User: A lone tyrosine sits among loops crowded with aspartates at this site on a DUF695 domain-containing protein from Mucilaginibacter. How does a 70-residue minibinder engage such a surface?

Target sequence: MDKRDNLLNKIKACGFPEKEVFVSVAEFFDGNDDDGSIGCNIFPDPPSLNEFRDTLETITKDSRTDIIYVRIADIEDGDWFYTDTVYIAGDYTLEEIEEKFAPLKPDEVYKGLIYSKPSNIPSLKDGSIGYSVWWD

Starting binder: SKKKIRETKRSIRYVEKKIAKKIEELIAAARSGAPPSELLAIRNSIIRNRRNLAGLRALLAMLEEAERAQ

In silico complex, binder last:
């Protein structure tokens, strides 16, 4: 079963769309060659899919990062699924998150999780603060 | 390219669906008495997405014209 089919099965098993579904950075990008799957409303100069992947993978490896997840916004017919939100928690201030994500041109950065919490997102470590990075 | 045309068409469909959902959201929020600031935020998102949709449609037309010329 290819990587798209595996991820689709997970998304459906988690209860999409009735329940919020978040996946890891690795799950969202492994096998994804759809430039429109993230940041599709950034115009005229959207970051490339590779820029999104590379930036998020770097942040995932940062020792200050507790967790990082990608929200599934839509599973429209096509090569890949769509996201509009990254949930990131760690030893960061809001300003530090805004700075780290600025190259990806998000529309808003919110403190906290702005969606119903899915069961697969663990509790945060002590001192870890969560942020929702959102693209309209 | 044919790949870029396919990608642009998918983005158009996604944005069209998003606009429809936001219109429903605006109507529901208005009926439930949401504060004016919430209604304005949803309205501004609809306007922004309609502008972006026009840009995507223009891009698609350009890509399809370039493909026909080959």
């Amino acid at each position: 079963m290819d990587k798209r089919d595996n991820l689709l099965n997970k998304i459906k098993a988690c209860g999409f769309p009735e329940k919020e579904v978040f996946v890891s950075v690795a799950e969202f990008f492994d096998g994804n060659d759809d430039d429109g799957s993230i940041g599709c409303n950034i115009f005229p100069d959207p970051p490339s899919l590779n820029e999104f992947r590379d930036t998020l993978e770097t942040i995932t490896k940062d020792s200050r990062t507790d967790i990082i997840y990608v929200r599934i916004a839509d599973i429209e017919d096509g090569d890949w699924f769509y996201t509009d939100t990254v949930y990131i928690a760690g030893d960061y201030t809001l300003e530090e998150i805004e700075e780290k994500f600025a190259p990806l041109k998000p529309d808003e950065v919110y403190k906290g999780l702005i969606y119903s919490k899915p069961s697969n997102i663990p509790s945060l470590k002590d001192g870890s603060i969560g942020y929702s990075v959102w693209w309209d | 390219s044919k790949k870029k045309i396919r990608e642009t068409k998918r983005s158009i469909r996604y944005v069209e669906k998003k606009i429809a959902k936001k219109i429903e959201e605006l109507i529901a929020a208005a009926r439930s008495g949401a504060p004016p600031s919430e209604l304005l935020a949803i309205r501004n998102s609809i306007i922004r997405n309609r502008r972006n949709l026009a840009g995507l449609r223009a891009l698609l037309a350009m890509l399809e014209e370039a493909e026909r010329a080959q």

Expert: The binder's first helix lies across that tyrosine, Tyr82, and neighboring Cys40, with lysines and arginines reaching the acidic loops. Its second helix meets the target's Asn41 and Asp136, the last residue of the sequence shown. Every structure and outcome here is computed, and none of these binders has been made or measured. Each mutant is compared with the incumbent, the best design so far.

User: The binder's Tyr14 rests against the target's Cys40, Asp74 and Tyr82. What does Y14N do?

Expert: It comes out behind in the prediction, with no reliable placement on the target. Asparagine is polar but short, and probably cannot cover the surface that the ring does.

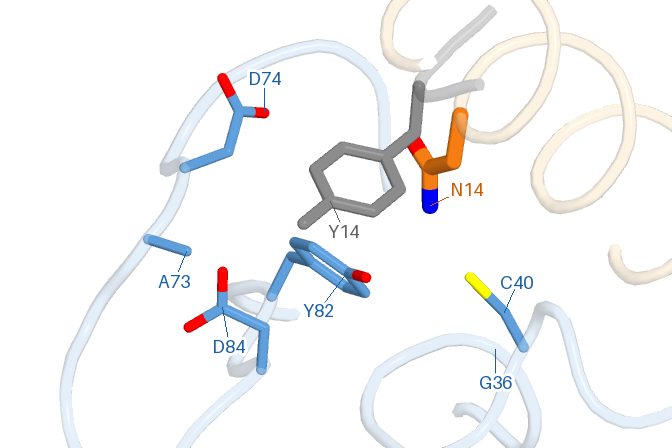
Y14N near the target's Cys40, Asp74 and Tyr82, with the old side chain gray, the new one orange and target residues blue. Dashes in these pictures mark polar contacts in a single prediction; a bond that most other predictions lack is treated as absent in the text.

User: What about R10V+K22E? The binder's Arg10 forms salt bridges with the target's Asp34 and Asp79 and a backbone hydrogen bond to Tyr82, while its Lys22 pairs with Asp136.

Expert: The prediction puts this mutant behind, and its pose is uncertain. Removing positive charges and adding a negative one plausibly suits an acidic site poorly, though neither substitution can be blamed alone.

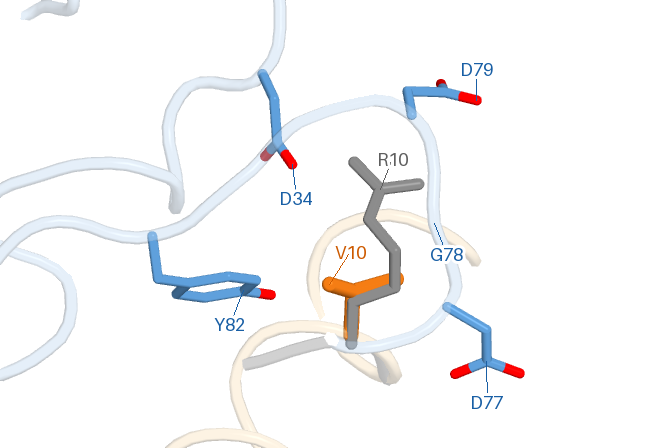
R10V on the earlier design's pose, near the target's Asp34, Asp79 and Tyr82.

User: K3E+Y14F changes the binder's Lys3, which hydrogen bonds to the backbone of the target's Asp33, and the ring lying against Cys40, Asp74 and Tyr82. How does it fare?

Expert: It also falls behind, without a dependable pose. Glutamate may be repelled by the aspartate loop, or the tyrosine hydroxyl may be missed; the pair cannot separate these explanations.

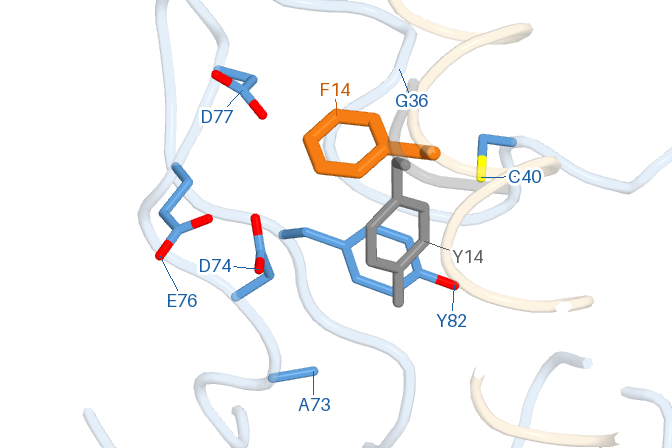
Y14F near the target's Cys40, Asp74 and Tyr82.

User: On the second helix, the binder's Arg48 lies against the target's Asp136 in a salt bridge. What happens with R48Q?

Expert: The starting design stays ahead, and the mutant's position on the target is unresolved. Glutamine can hydrogen bond but has no charge, which suggests that the ion pair matters.

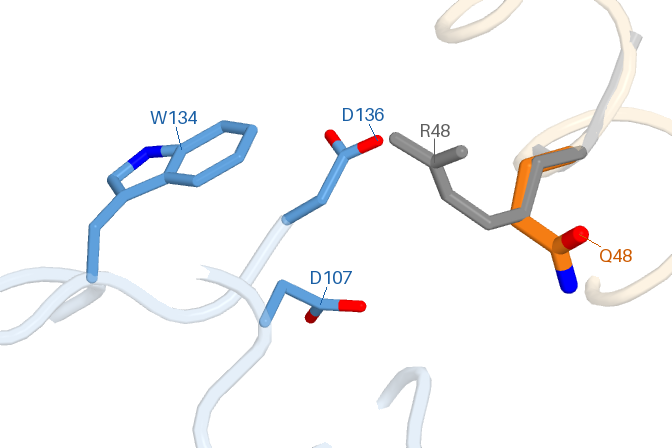
R48Q on the earlier design's pose, near the target's Trp134 and Asp136.

User: R10Y+S45R replaces the binder arginine that reaches the target's Asp34, Asp79 and Tyr82, and the serine that hydrogen bonds to Asp136. Where does that land?

Expert: Behind, with no trustworthy model of the complex. Net charge is unchanged, so placement or bulk is the likelier problem, at either position or both.

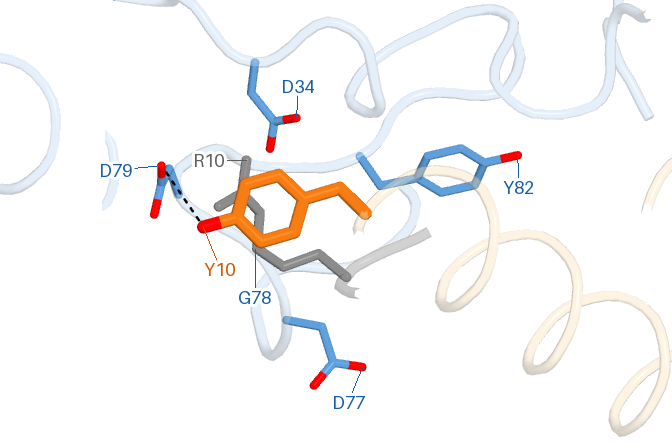
R10Y near the target's Asp34, Asp79 and Tyr82.

User: The binder's Val15 only grazes the target's Cys40 and Asn41. What does V15F give?

Expert: This mutant comes out far ahead in the prediction and becomes the incumbent. Phe15 settles against both residues, probably filling space that valine leaves open. Other contacts shift too: the binder's Arg10 trades Asp34 for Asp74 and Glu76, its Arg48 lies less closely against Asp136, and its Asn49 loses a hydrogen bond to Asn41.

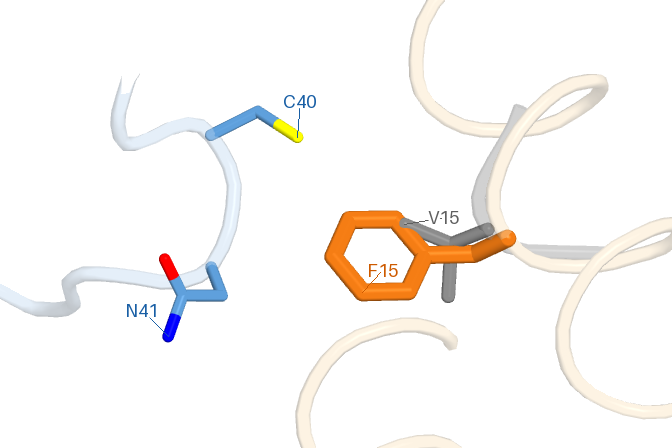
V15F beside the target's Cys40 and Asn41.

User: The binder's Arg10 now pairs with the target's Asp74 and touches Glu76, Asp77, Gly78 and Tyr82, while its Ser11 hydrogen bonds to Tyr82. How does R10G+S11L compare?

Expert: It lands far behind, and no convincing pose emerges. Glycine gives up all of arginine's side-chain contacts and leucine lacks serine's hydroxyl, losses that this design apparently cannot absorb.

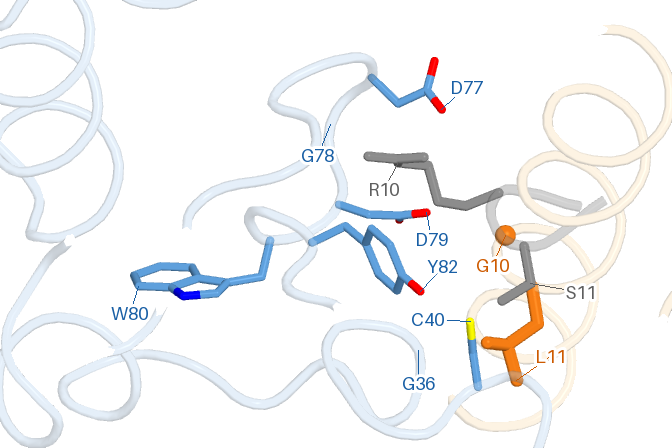
R10G+S11L near the target's Gly36, Cys40, Asp77 and Tyr82.

User: The binder's Glu7 sits close to like charges on the target's Asp34, Asp35 and Asp79. What is the effect of E7D?

Expert: The prediction leaves it far behind, with its placement in doubt. Aspartate keeps the negative charge, so shortening the side chain probably fails to relieve the repulsion. It also tends to favor a helix less than glutamate does.

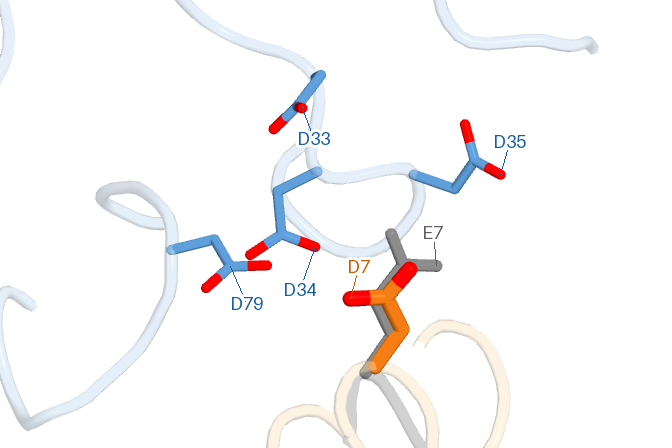
E7D on the earlier design's pose, near the target's Asp34, Asp35 and Asp79.

User: And F15K, where the binder's ring lies against the target's Cys40 and Asn41?

Expert: Far behind, with no settled pose. Although the site is acidic overall, this patch is uncharged, and a flexible, charged lysine is likely a poor replacement for a broad nonpolar ring.

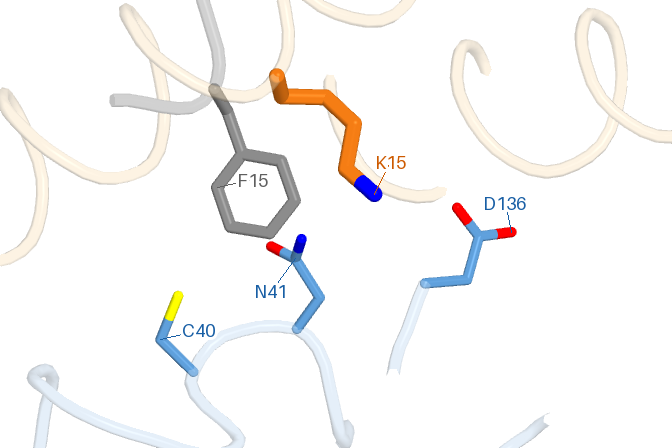
F15K near the target's Cys40, Asn41 and Asp136.

User: What does E7Q do to the binder glutamate that faces the target's Asp34, Asp35 and Asp79?

Expert: It comes out ahead, and the incumbent now carries V15F+E7Q. Gln7 hydrogen bonds to Asp79 and the backbone of Asp33, and rests against Asp34 and Asp79. The binder's Lys3 trades its backbone bond for a salt bridge with Asp33, its Lys4 pairs with Asp35, and its Ser11 nestles against Tyr82. The likely reason is that an amide keeps glutamate's reach while replacing a repelled charge with a hydrogen bond donor.

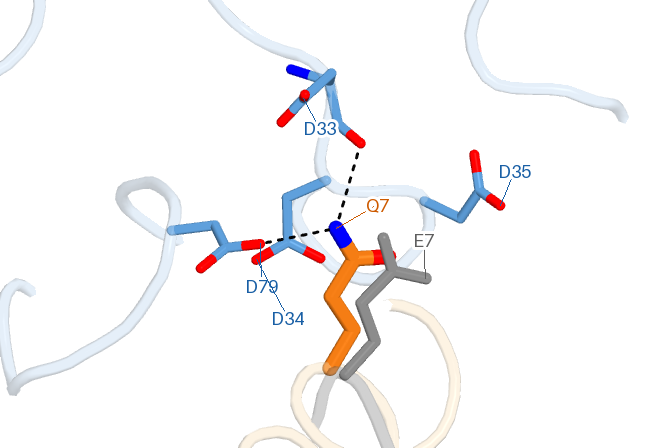
E7Q among the target's Asp33, Asp34, Asp35 and Asp79.

User: The binder's Arg48 still forms its salt bridge with the target's Asp136. How does R48M fare?

Expert: It trails far behind in the prediction and cannot be placed reliably. Methionine offers a long, flexible chain without the charge, so length alone seems insufficient.

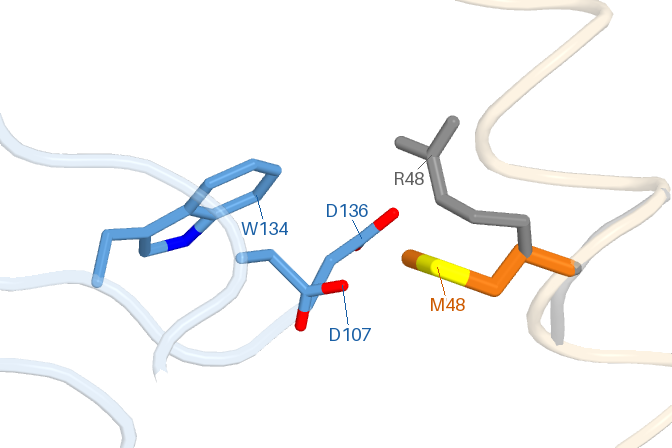
R48M on the earlier design's pose, near the target's Trp134 and Asp136.

User: R6T+Y14R alters the binder's Arg6, paired with the target's Asp79, and its Tyr14, against Cys40, Asp74 and Tyr82. What is the result?

Expert: The incumbent stays far ahead. Thr6 makes no lasting contact. Arg14 still touches Tyr82 but turns toward Asp34, forming a salt bridge, and hydrogen bonds to the backbone of Gly36. Meanwhile the binder's Arg10 loses its hold on Asp74, Glu76 and Tyr82. The new bonds apparently do not repay these losses, which cannot be assigned to one substitution.

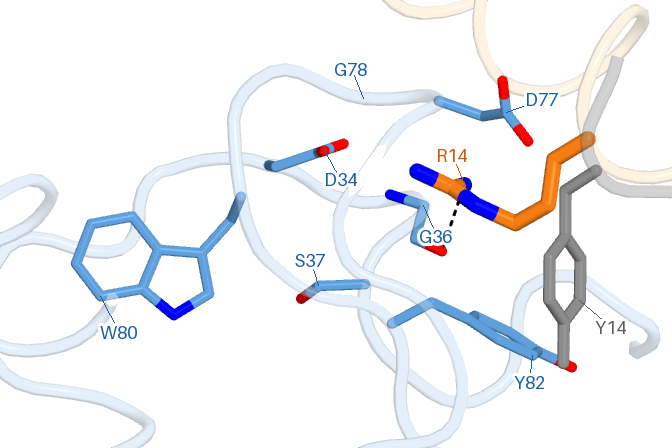
Y14R near the target's Asp34, Gly36 and Tyr82.

User: What about R10G+S11L with Gln7 in place? Here the binder's Arg10 pairs with the target's Asp74 and leans on Glu76 and Tyr82, while its Ser11 touches and hydrogen bonds to Tyr82.

Expert: This time the pair comes out ahead and joins the incumbent. Gly10 only brushes Asp77 and Tyr82, but Leu11 fits against Gly36, Cys40 and Tyr82, keeping the backbone hydrogen bond to Tyr82. The binder's Arg13 and Tyr14 gain contact with Asp77. Its Lys4 and Lys18 lose salt bridges to Asp35 and Asp136, and its Asn52 sits less snugly against Asn41.

Leucine may add nonpolar contact while glycine makes room for the Asp77 loop, but neither is isolated. Only E7Q distinguishes this mutant from the earlier one, so perhaps Gln7 anchors the helix well enough to make Arg10 dispensable.

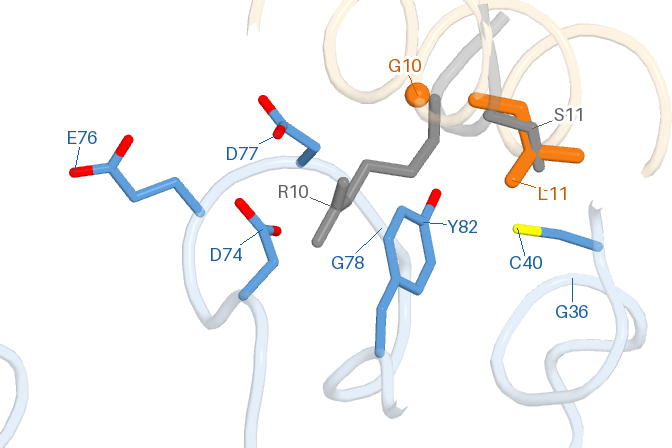
R10G+S11L near the target's Gly36, Cys40, Asp77 and Tyr82.

User: The binder's Lys18 hydrogen bonds to the backbone of the target's Asp136. What does K18L do?

Expert: It drops far behind, and the pose becomes doubtful. Leucine's side chain can neither donate that bond nor complement the negative charge nearby, which probably explains the result.

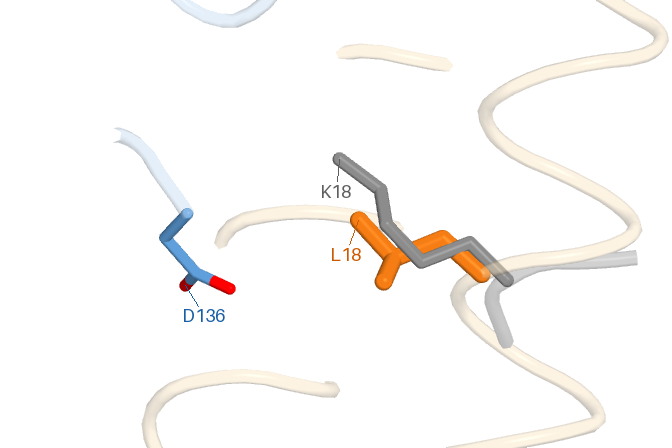
K18L on the earlier design's pose, near the target's Asp136.

User: How about L11V, where the binder's leucine meets the target's Gly36, Cys40 and Tyr82?

Expert: It comes out about level in the prediction, so Leu11 stays. Valine no longer reaches Gly36 but keeps Cys40 and Tyr82, including the backbone hydrogen bond, and the binder's Lys4 regains Asp35. A smaller nonpolar side chain appears to be enough here.

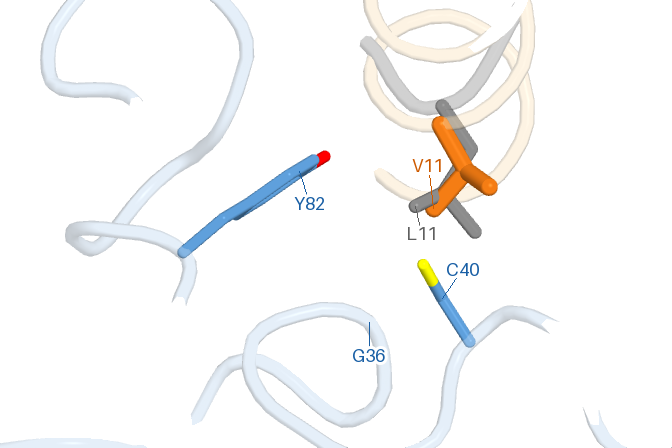
L11V beside the target's Gly36, Cys40 and Tyr82.

User: The binder's Tyr14 now touches the target's Cys40, Asp74, Asp77 and Tyr82, and its Lys17 forms salt bridges with Asp74, Glu76 and Asp77. What comes of Y14A+K17V?

Expert: The mutant falls far behind, with no credible placement. Losing the ring and the charge together probably strips away much of the grip on this loop, though the share of each is unknown.

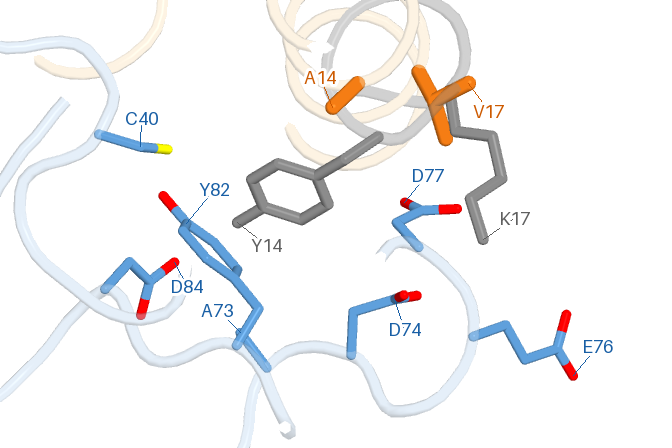
Y14A+K17V near the target's Cys40, Asp74, Glu76, Asp77 and Tyr82.

User: And Y14H, at that same binder position against the target's Cys40, Asp74, Asp77 and Tyr82?

Expert: The prediction has the two roughly even, and Tyr14 is kept. His14 gives up Cys40 and Asp77 but lies against Asp74 and Tyr82 and hydrogen bonds to Asp74. The binder's Gln7 gains contact with Asp79, and its Gly10 a backbone hydrogen bond to Tyr82. A ring with a polar group seems to suit this spot, where aromatic and acidic neighbors meet.

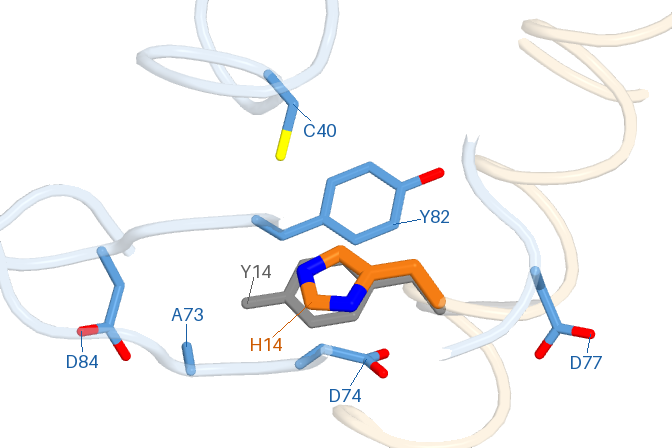
Y14H near the target's Cys40, Asp74 and Tyr82.

User: What does R48S do, at the binder arginine paired with the target's Asp136?

Expert: It comes out far behind, lacking a reliable pose. Serine, glutamine and methionine differ in size and polarity, yet all fall behind, which points to the positive charge that each lacks.

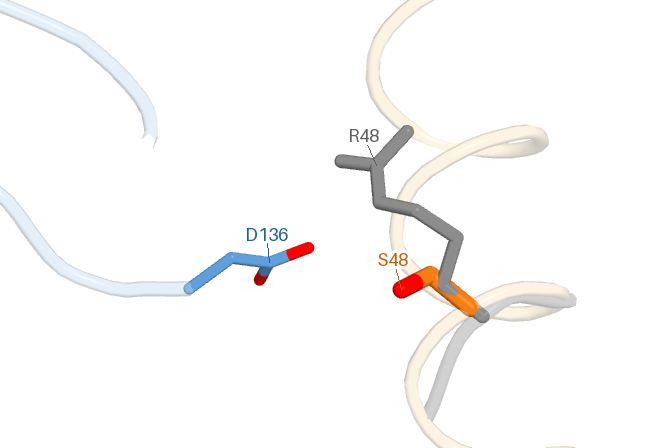
R48S on the earlier design's pose, near the target's Asp136.

User: Which design is best overall, and what does this target want from a binder?

Expert: The best carries E7Q+R10G+S11L+V15F. It comes out far ahead of the start in the prediction, with a confidently modelled interface.

Final binder: SKKKIRQTKGLIRYFEKKIAKKIEELIAAARSGAPPSELLAIRNSIIRNRRNLAGLRALLAMLEEAERAQ

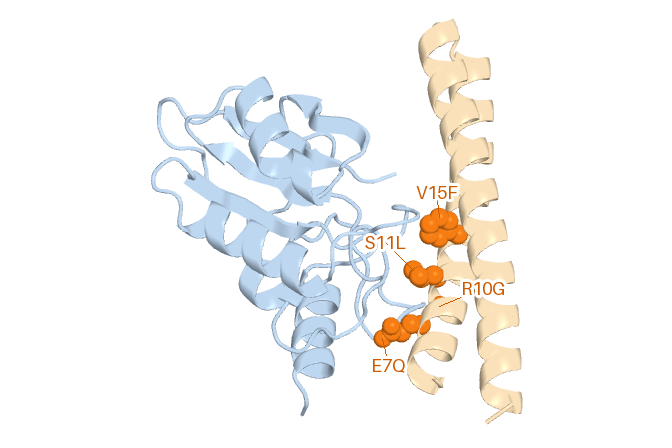
The whole final complex, with the target pale blue, the binder pale orange and side chains that differ from the start as orange spheres.

The predictions favor a well-covered center with positive and polar side chains around it. Over the target's Cys40, Asn41 and Tyr82, they favor phenylalanine at binder position 15, leucine or valine at 11, and a polar ring, tyrosine or histidine, at 14. Position 7 does best with neutral glutamine facing the aspartates. Glycine at 10 is favored only in company with Leu11 and Gln7.

At the target's Asp136, the predictions favor keeping the binder's Arg48 and Lys18, with Lys22, Ser45 and Asn49 also in contact. The binder's Lys3, Arg6, Arg13 and Lys17 pair with the other acidic loops, although none is changed on its own, so their individual worth is uncertain.

The predictions disfavor an acid at position 7, lysine at 15, asparagine at 14, and uncharged replacements at 18 or 48. Even on this acidic target, positive charge appears to help only where it has a partner within reach.